The target is a TfoX N-terminal domain-containing protein.

Target sequence: MAATVEELFEEVATRLVAEGAERGRMLRSEGLKAGGRFFAFAKGHELVVKLPATRVRELVDCGAGEPFRSGGRVMKEWVTLRPSSSGALTHYVAEAREFVL

Starting nanobody binder, numbered sequentially along its chain: DVQLVESGGGLVNPGGSLRLSCAASGRTSNIFIMGWFRQAPGKEREFVVAIFKYGTTYDAVSLEGRFTISRDNAKNTVYLQINSLRPEDTAVYYCASILRPRSASILGPGDVDYWGQGTLVTVSS

Backbone model:
């Protein structure tokens, strides 16, 4: 069976925690933090990451991502993605970690 | 129970390369992480590299990318490719498996559920 985004995220999270990242709860999901700031979480087949607003716009405009909404509001620095591989997921999560450091 | 059998150790020249194998048998479907540790004379067993169930890999930063793990799922075998060998890489290399992915916060020896017997790599000086 193909892995879900959530399963791939758990592998990447385990690696990143070994490298010094932190776990925390985010909206009933386990998320990742750096310097006390959340930057990534996953549920099902969706990865949600924090990125610069211009980068979020690029991903939405090209169809790779969708705007992330919280409480009905579009969050300018968050994007929902559906990576199909561990490599793609790792890339986005690393980019998000860099943004919040 | 999981059994791990390493092979491929031996004597190599500095700058050379070596490929180690670890064949897993038994109840392998529950393995979350397979990987390699090493123990140099007089030192504690230390993490080298791991591969996760769904293909994520992780290697120790201090090894500068010289150690690469790969897997053949059909054979339940993982491989350790060691490049640019140095005398300080001389060690017994152990295959390791971890079954439970829960909050295992670090990939230390205490996280390992099953060990192989070890295979000696000697890099001549």
């Amino acid at each position: 069976m193909a892995a879900t985004v959530e399963e791939l995220f758990e592998e990447v999270a385990t690696r990143l925690v070994a490298e010094g990242a932190e776990r925390g709860r985010m909206l009933r999901s386990e998320g990742l933090k750096a310097g006390g700031r959340f930057f990534a979480f996953a549920k099902g087949h969706e990865l949600v990451v924090k990125l610069p607003a211009t980068r979020v716009r690029e991903l939405v405009d090209c169809g790779a991502g969708e705007p992330f909404r919280s409480g009905g509001r579009v969050m300018k620095e968050w994007v929902t993605l559906r990576p199909s591989s561990s490599g793609a997921l790792t890339h986005y999560v690393a980019e998000a970690r860099e943004f919040v450091l | 129970d999981v059994q791990l059998v390493e092979s491929g150790g031996g004597l190599v020249n500095p700058g050379g390369s070596l490929r180690l194998s670890c064949a897993a048998s038994g109840r392998t479907s529950n393995i979350f992480i397979m990987g390699w540790f090493r123990q140099a004379p007089g030192k504690e067993r230390e993490f080298v590299v791991a591969i996760f169930k769904y293909g994520t890999t992780y290697d120790a930063v201090s090894l500068e990318g010289r150690f690469t793990i790969s897997r053949d799922n059909a054979k339940n075998t993982v491989y350790l490719q060691i490049n640019s060998l140095r005398p300080e890489d001389t060690a017994v290399y152990y295959c390791a498996s971890i079954l439970r992915p829960r909050s295992a916060s670090i990939l230390g020896p205490g996280d390992v559920d099953y060990w192989g017997q070890g295979t000696l790599v000697t890099v001549s000086s």

Every structure and binding outcome here comes from computed prediction rather than measurement.

## Round 1

Q: Binder Phe32, Tyr54 and Thr56 all touch target Glu11. How would you characterise binding after Phe32Arg/Tyr54Trp/Thr56His?

A: Greatly impaired, by prediction. No reliable pose emerges, perhaps because the fit around Glu11 is disturbed. The starting design remains the parent, the best design so far.

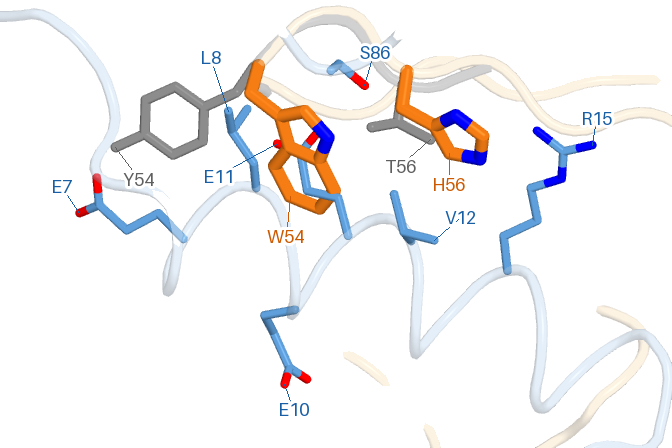
Tyr54Trp/Thr56His overlaid near target Glu7, Glu11 and Arg15, with old side chains gray, new ones orange and target residues blue. Each close-up shows one of several predicted models, with close polar atoms joined by dashes; the text goes by what most predictions agree on, which may be fewer bonds.

## Round 2

Q: Binder Tyr54 rests on target Ala3, Glu7 and Glu11, Thr57 makes a backbone hydrogen bond with target Arg15, and Ala104 grazes target Thr14. Does Tyr54Pro/Thr57Ser/Ala104Val bind better than the parent?

A: No, it is predicted to be far poorer, with no dependable pose. Proline removes the aromatic ring and may distort the loop, though its effect is not isolated.

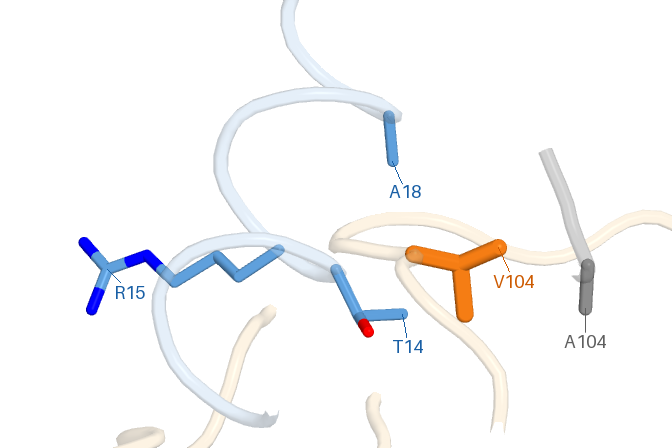
Ala104Val overlaid near target Thr14, Arg15 and Ala18.

## Round 3

Q: Binder Thr56, in CDR2, lies against target Glu11 and hydrogen-bonds to it and target Ser86. Is Thr56Ser enhancing, neutral or detrimental?

A: Enhancing for predicted affinity, so this becomes the parent. Ser56 keeps only a hydrogen bond to Glu11. Binder Thr57 loses its bond to target Arg15, while Ser103 gains a backbone bond to target Arg23 and Leu107 meets target Thr14. Shedding a methyl group may let the loops settle differently.

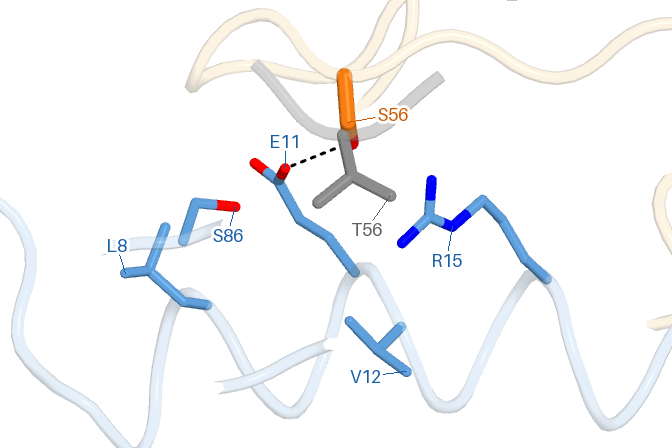
Thr56Ser beside target Glu11, Arg15 and Ser86.

## Round 4

Q: Binder Phe32 covers target Glu10 and Glu11, Tyr54 covers target Ala3, Glu7, Leu8 and Glu11, and Thr57 skims target Arg15. Does Phe32Asn/Tyr54Arg/Thr57Leu make binding tighter, looser or the same?

A: Much looser, as modelled, with no convincing placement. The lost rings probably fit the helix surface better than their polar replacements.

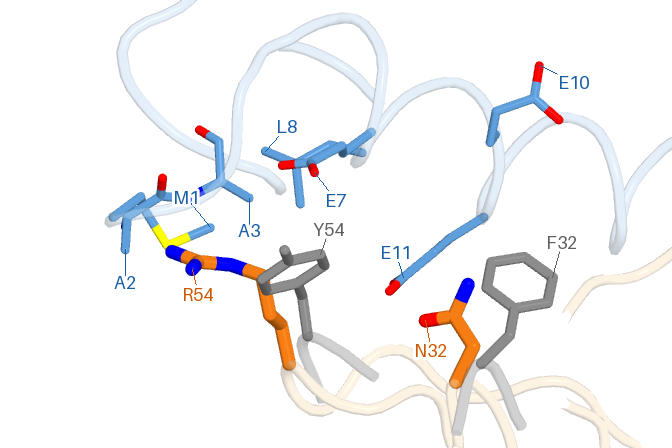
Phe32Asn/Tyr54Arg overlaid near target Ala3, Glu7, Glu10 and Glu11.

## Round 5

Q: Binder Tyr54 and Ser56 hydrogen-bond to target Glu7 and Glu11 respectively, while Thr57 hardly reaches target Arg15. What happens to binding with Tyr54His/Ser56Pro/Thr57Gln?

A: It is predicted to suffer badly, and the pose is uncertain. Proline lacks serine's hydroxyl and restricts the backbone, but any of these swaps could contribute.

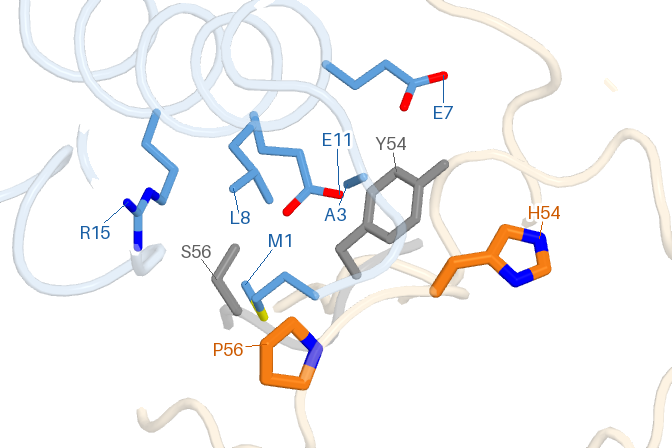
Tyr54His/Ser56Pro overlaid near target Glu7, Glu11 and Arg15.

## Round 6

Q: Binder Leu107, in CDR3, sits against target Thr14 and Ala18. Is the Leu107Tyr version a better binder?

A: No, predictions put them on par, and the parent stays. The pose shifts, with Tyr107 touching target Ala18 and hydrogen-bonding to Glu19. Binder Pro101 and Ile106 gain packing, but Tyr58 leaves target Ala18 and Glu19, and the bond to target Arg23 disappears. Gains and losses plausibly cancel.

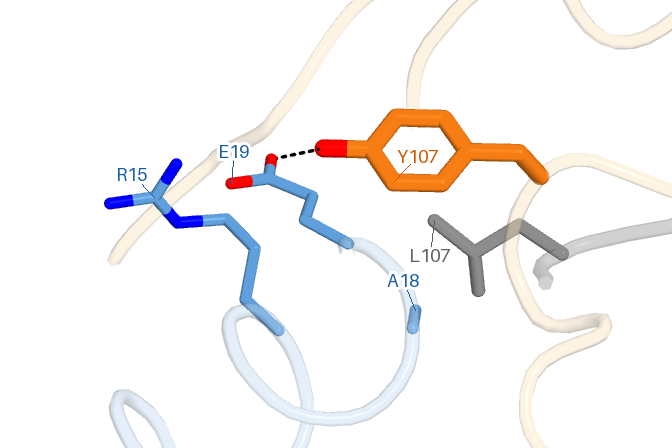
Leu107Tyr near target Arg15, Ala18 and Glu19, with the parent overlaid on the new pose.

## Round 7

Q: Binder Thr57 only brushes target Arg15. How would you classify Thr57Trp: enhancing, neutral or detrimental?

A: Strongly detrimental to computed affinity, leaving no trustworthy pose. So faint a contact does not explain this, though the loop may lack room for tryptophan.

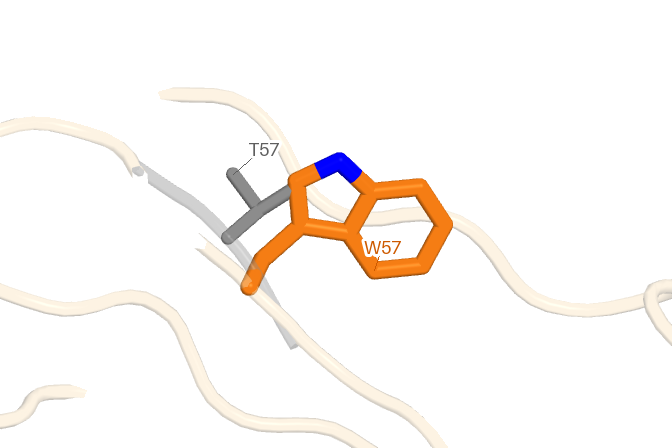
Thr57Trp, with no target residue close enough to draw.

## Round 8

Q: Binder Ile33, Gly55 and Arg102 lightly touch target Thr14, Glu11 and Arg23 respectively. What is your verdict on Ile33Leu/Gly55Asp/Arg102Lys?

A: Tighter predicted binding, and all three swaps enter the parent. Leu33 and Asp55 make no lasting target contact, and Lys102 only grazes Arg23, so the contacts leave the gain unexplained.

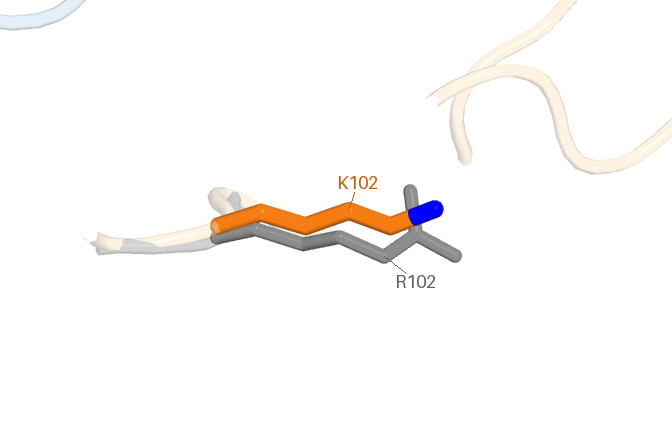
Arg102Lys, with no target residue within drawing range.

## Round 9

Q: Binder Leu107 still rests on target Thr14 and Ala18. How does binding respond to Leu107Tyr in this parent?

A: It is severely impaired in the prediction, with no reliable pose. The same swap was neutral earlier, so its tolerance seems to depend on the positions changed in round 8.

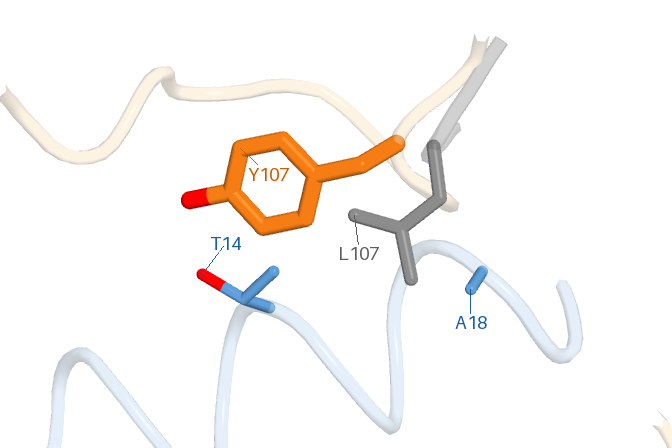
Leu107Tyr overlaid near target Thr14 and Ala18.

## Round 10

Q: Binder Ser56 hydrogen-bonds to target Glu11. Does Ser56Gln make a better binder?

A: No, a far poorer one is predicted. Gln56 lies against target Glu11 and Val12 and bonds to target Ser86 and Thr90, but loses the Glu11 hydrogen bond. Binder Leu107 also leaves target Thr14. The longer side chain probably overshoots its most useful partner.

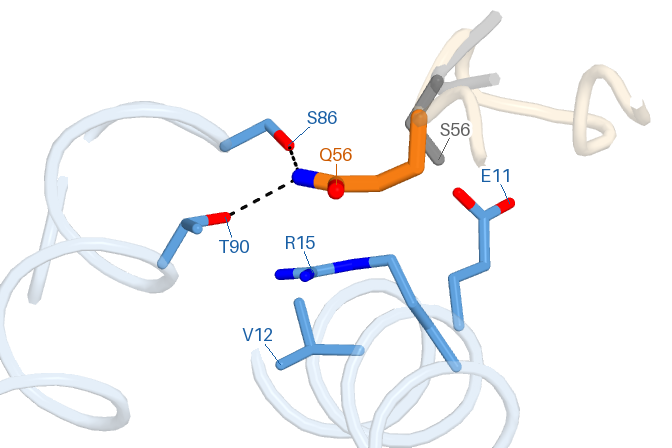
Ser56Gln among target Glu11, Val12, Ser86 and Thr90.

## Round 11

Q: Binder Val112, in CDR3, has no persistent target contact. Is Val112Ile enhancing, neutral or detrimental?

A: Neutral for modelled affinity, and it is not kept. Ile112 also stays off the target, although binder Ser103 now leans on target Arg23. An extra carbon here likely matters little.

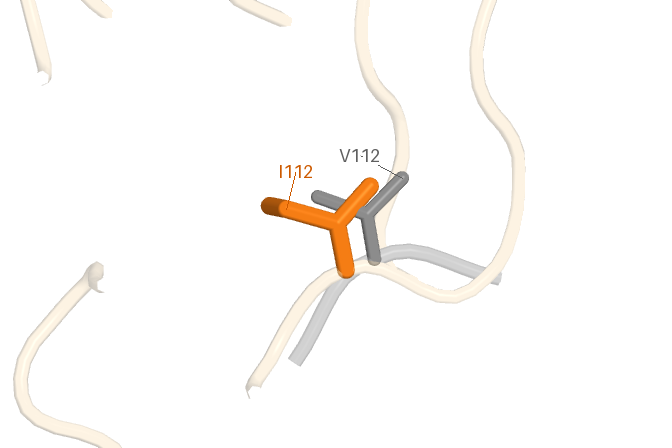
Val112Ile, with no target residue near enough to show.

## Round 12

Q: Neighbouring binder Asp111 also lacks a regular target partner. Tighter, looser or the same with Asp111Ala?

A: Tighter, by prediction, making this the parent. Ala111 has no stable contact either, but binder Ser56 gains a hydrogen bond to target Arg15. Binder Lys102 takes over from Ser103 in backbone bonding to target Arg23, and Ile106 replaces Leu107 on target Thr14. Removing the charge may rearrange CDR3 or ease repulsion from the acidic helix.

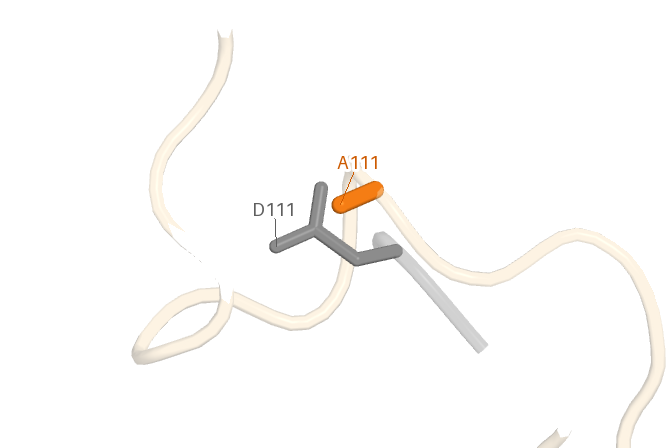
Asp111Ala, with no target residue in drawing range.

## Round 13

Q: Binder Lys53 makes a backbone bond to target Glu11, while Pro101 and Ile106 rest on target Glu10 and Thr14 respectively. How would you characterise Lys53Tyr/Pro101Asp/Ile106Asn?

A: Predicted binding is greatly impaired, and no clear pose forms. Aspartate may repel Glu10 and asparagine may weaken nonpolar packing, but neither is tested alone.

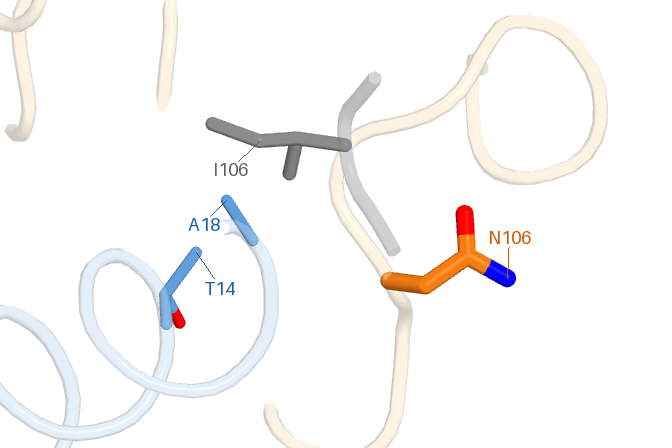
Ile106Asn overlaid near target Thr14 and Ala18.

## Round 14

Q: Binder Tyr54 hydrogen-bonds to target Glu7, Asp55 skims target Glu11, and Ser105 skims target Val17 and Ala18. Does Tyr54His/Asp55Trp/Ser105Trp outbind the parent?

A: No, it is expected to bind far more poorly. His54 retains tyrosine's packing and backbone bond but loses the Glu7 hydrogen bond. Trp55 hardly touches Glu11, and Trp105 finds no steady partner. Both the missing bond and the unused bulk may contribute.

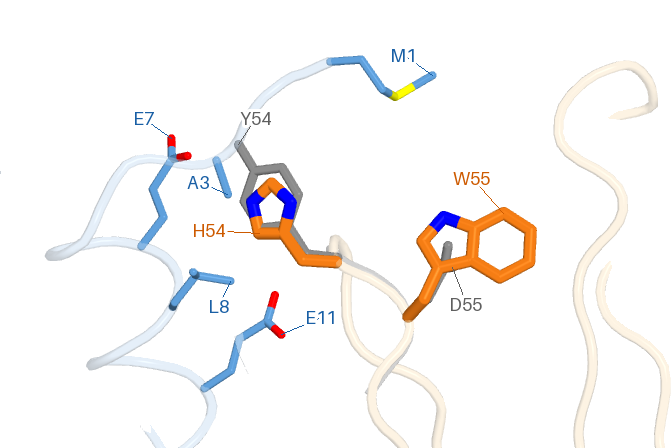
Tyr54His/Asp55Trp beside target Ala3, Glu7, Leu8 and Glu11.

## Round 15

Q: Binder Lys53 and Lys102 make backbone bonds to target Glu11 and Arg23 respectively, and Leu107 touches target Ala18. How would you classify Lys53Arg/Lys102Arg/Leu107Phe?

A: Detrimental to predicted affinity. The backbone bonds survive, and Phe107 reaches target Thr14 as well as Ala18, so the contacts offer no clear cause.

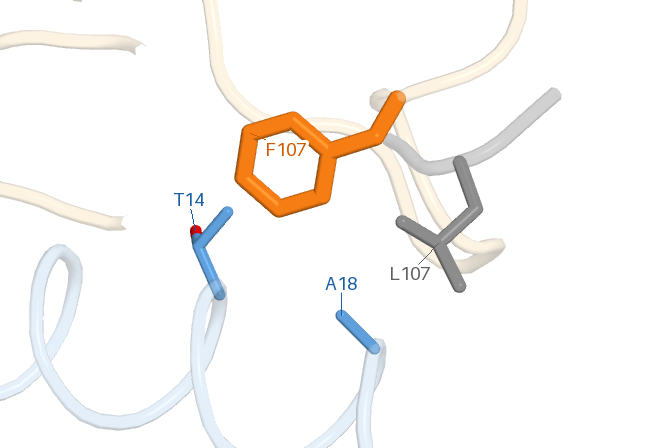
Leu107Phe beside target Thr14 and Ala18.

## Round 16

Q: Binder Phe52 lies across target Glu11, Thr14 and Arg15. What is your verdict on Phe52Trp?

A: Much looser, as computed, without a credible pose. The larger ring probably cannot fit where phenylalanine meets the helix.

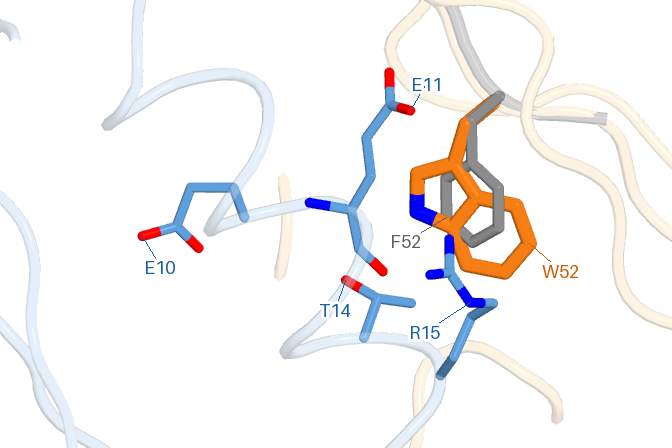
Phe52Trp overlaid near target Glu11, Thr14 and Arg15.

## Round 17

Q: Binder Phe52 covers that same patch, while Lys53 and Lys102 hold their backbone bonds to target Glu11 and Arg23. What does Phe52Lys/Lys53Asn/Lys102Glu do to binding?

A: It sharply impairs predicted binding and leaves the pose unresolved. Losing the ring is one plausible cause, and adding glutamate near an acidic surface is another.

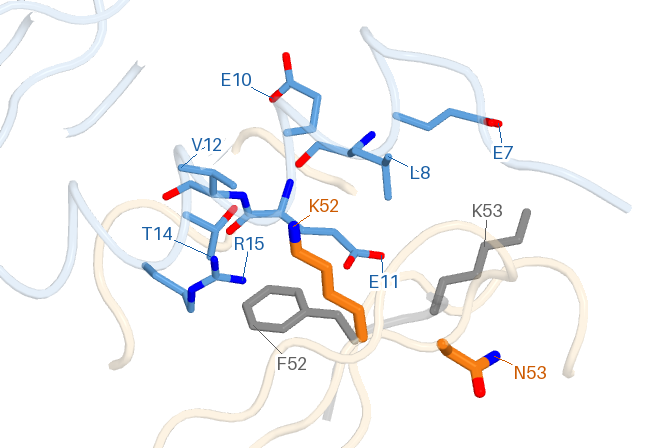
Phe52Lys/Lys53Asn overlaid near target Glu11, Thr14 and Arg15.

## What this target wants

The best design comes from round 12 and carries Ile33Leu/Gly55Asp/Thr56Ser/Arg102Lys/Asp111Ala. It is predicted to bind far better than the start, with moderate confidence in its modelled interface.

Final sequence: DVQLVESGGGLVNPGGSLRLSCAASGRTSNIFLMGWFRQAPGKEREFVVAIFKYDSTYDAVSLEGRFTISRDNAKNTVYLQINSLRPEDTAVYYCASILRPKSASILGPGAVDYWGQGTLVTVSS

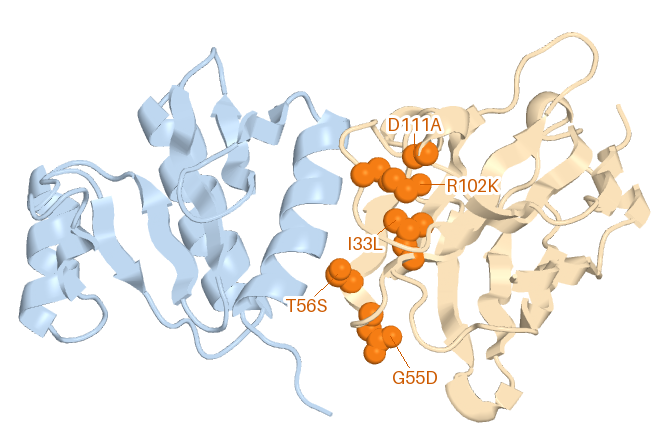
The final complex, with the target pale blue, the binder pale orange and side chains that differ from the start as orange spheres.

The predictions favor aromatic packing along the target helix from Glu7 to Glu19, centred on Glu11. Binder Phe32, Phe52, Tyr54 and Tyr58 supply the rings, with Tyr54 also hydrogen-bonding to target Glu7. At binder position 56 they favor a small serine, which bonds to target Glu11 and Arg15, over threonine or glutamine.

Binder Lys53 and Lys102 add backbone bonds, while nonpolar Pro101, Ile106 and Leu107 cover target Glu10, Thr14 and Ala18. Beyond the main contacts, the predictions favor binder Ala111 over aspartate, and Leu33, Asp55 and Lys102 as a set.

They disfavor tryptophan at binder positions 52 and 57, and show no benefit from a ring at 107. Every variant replacing Tyr54 also fares far worse, although always alongside other swaps, so keeping that tyrosine is the cautious choice.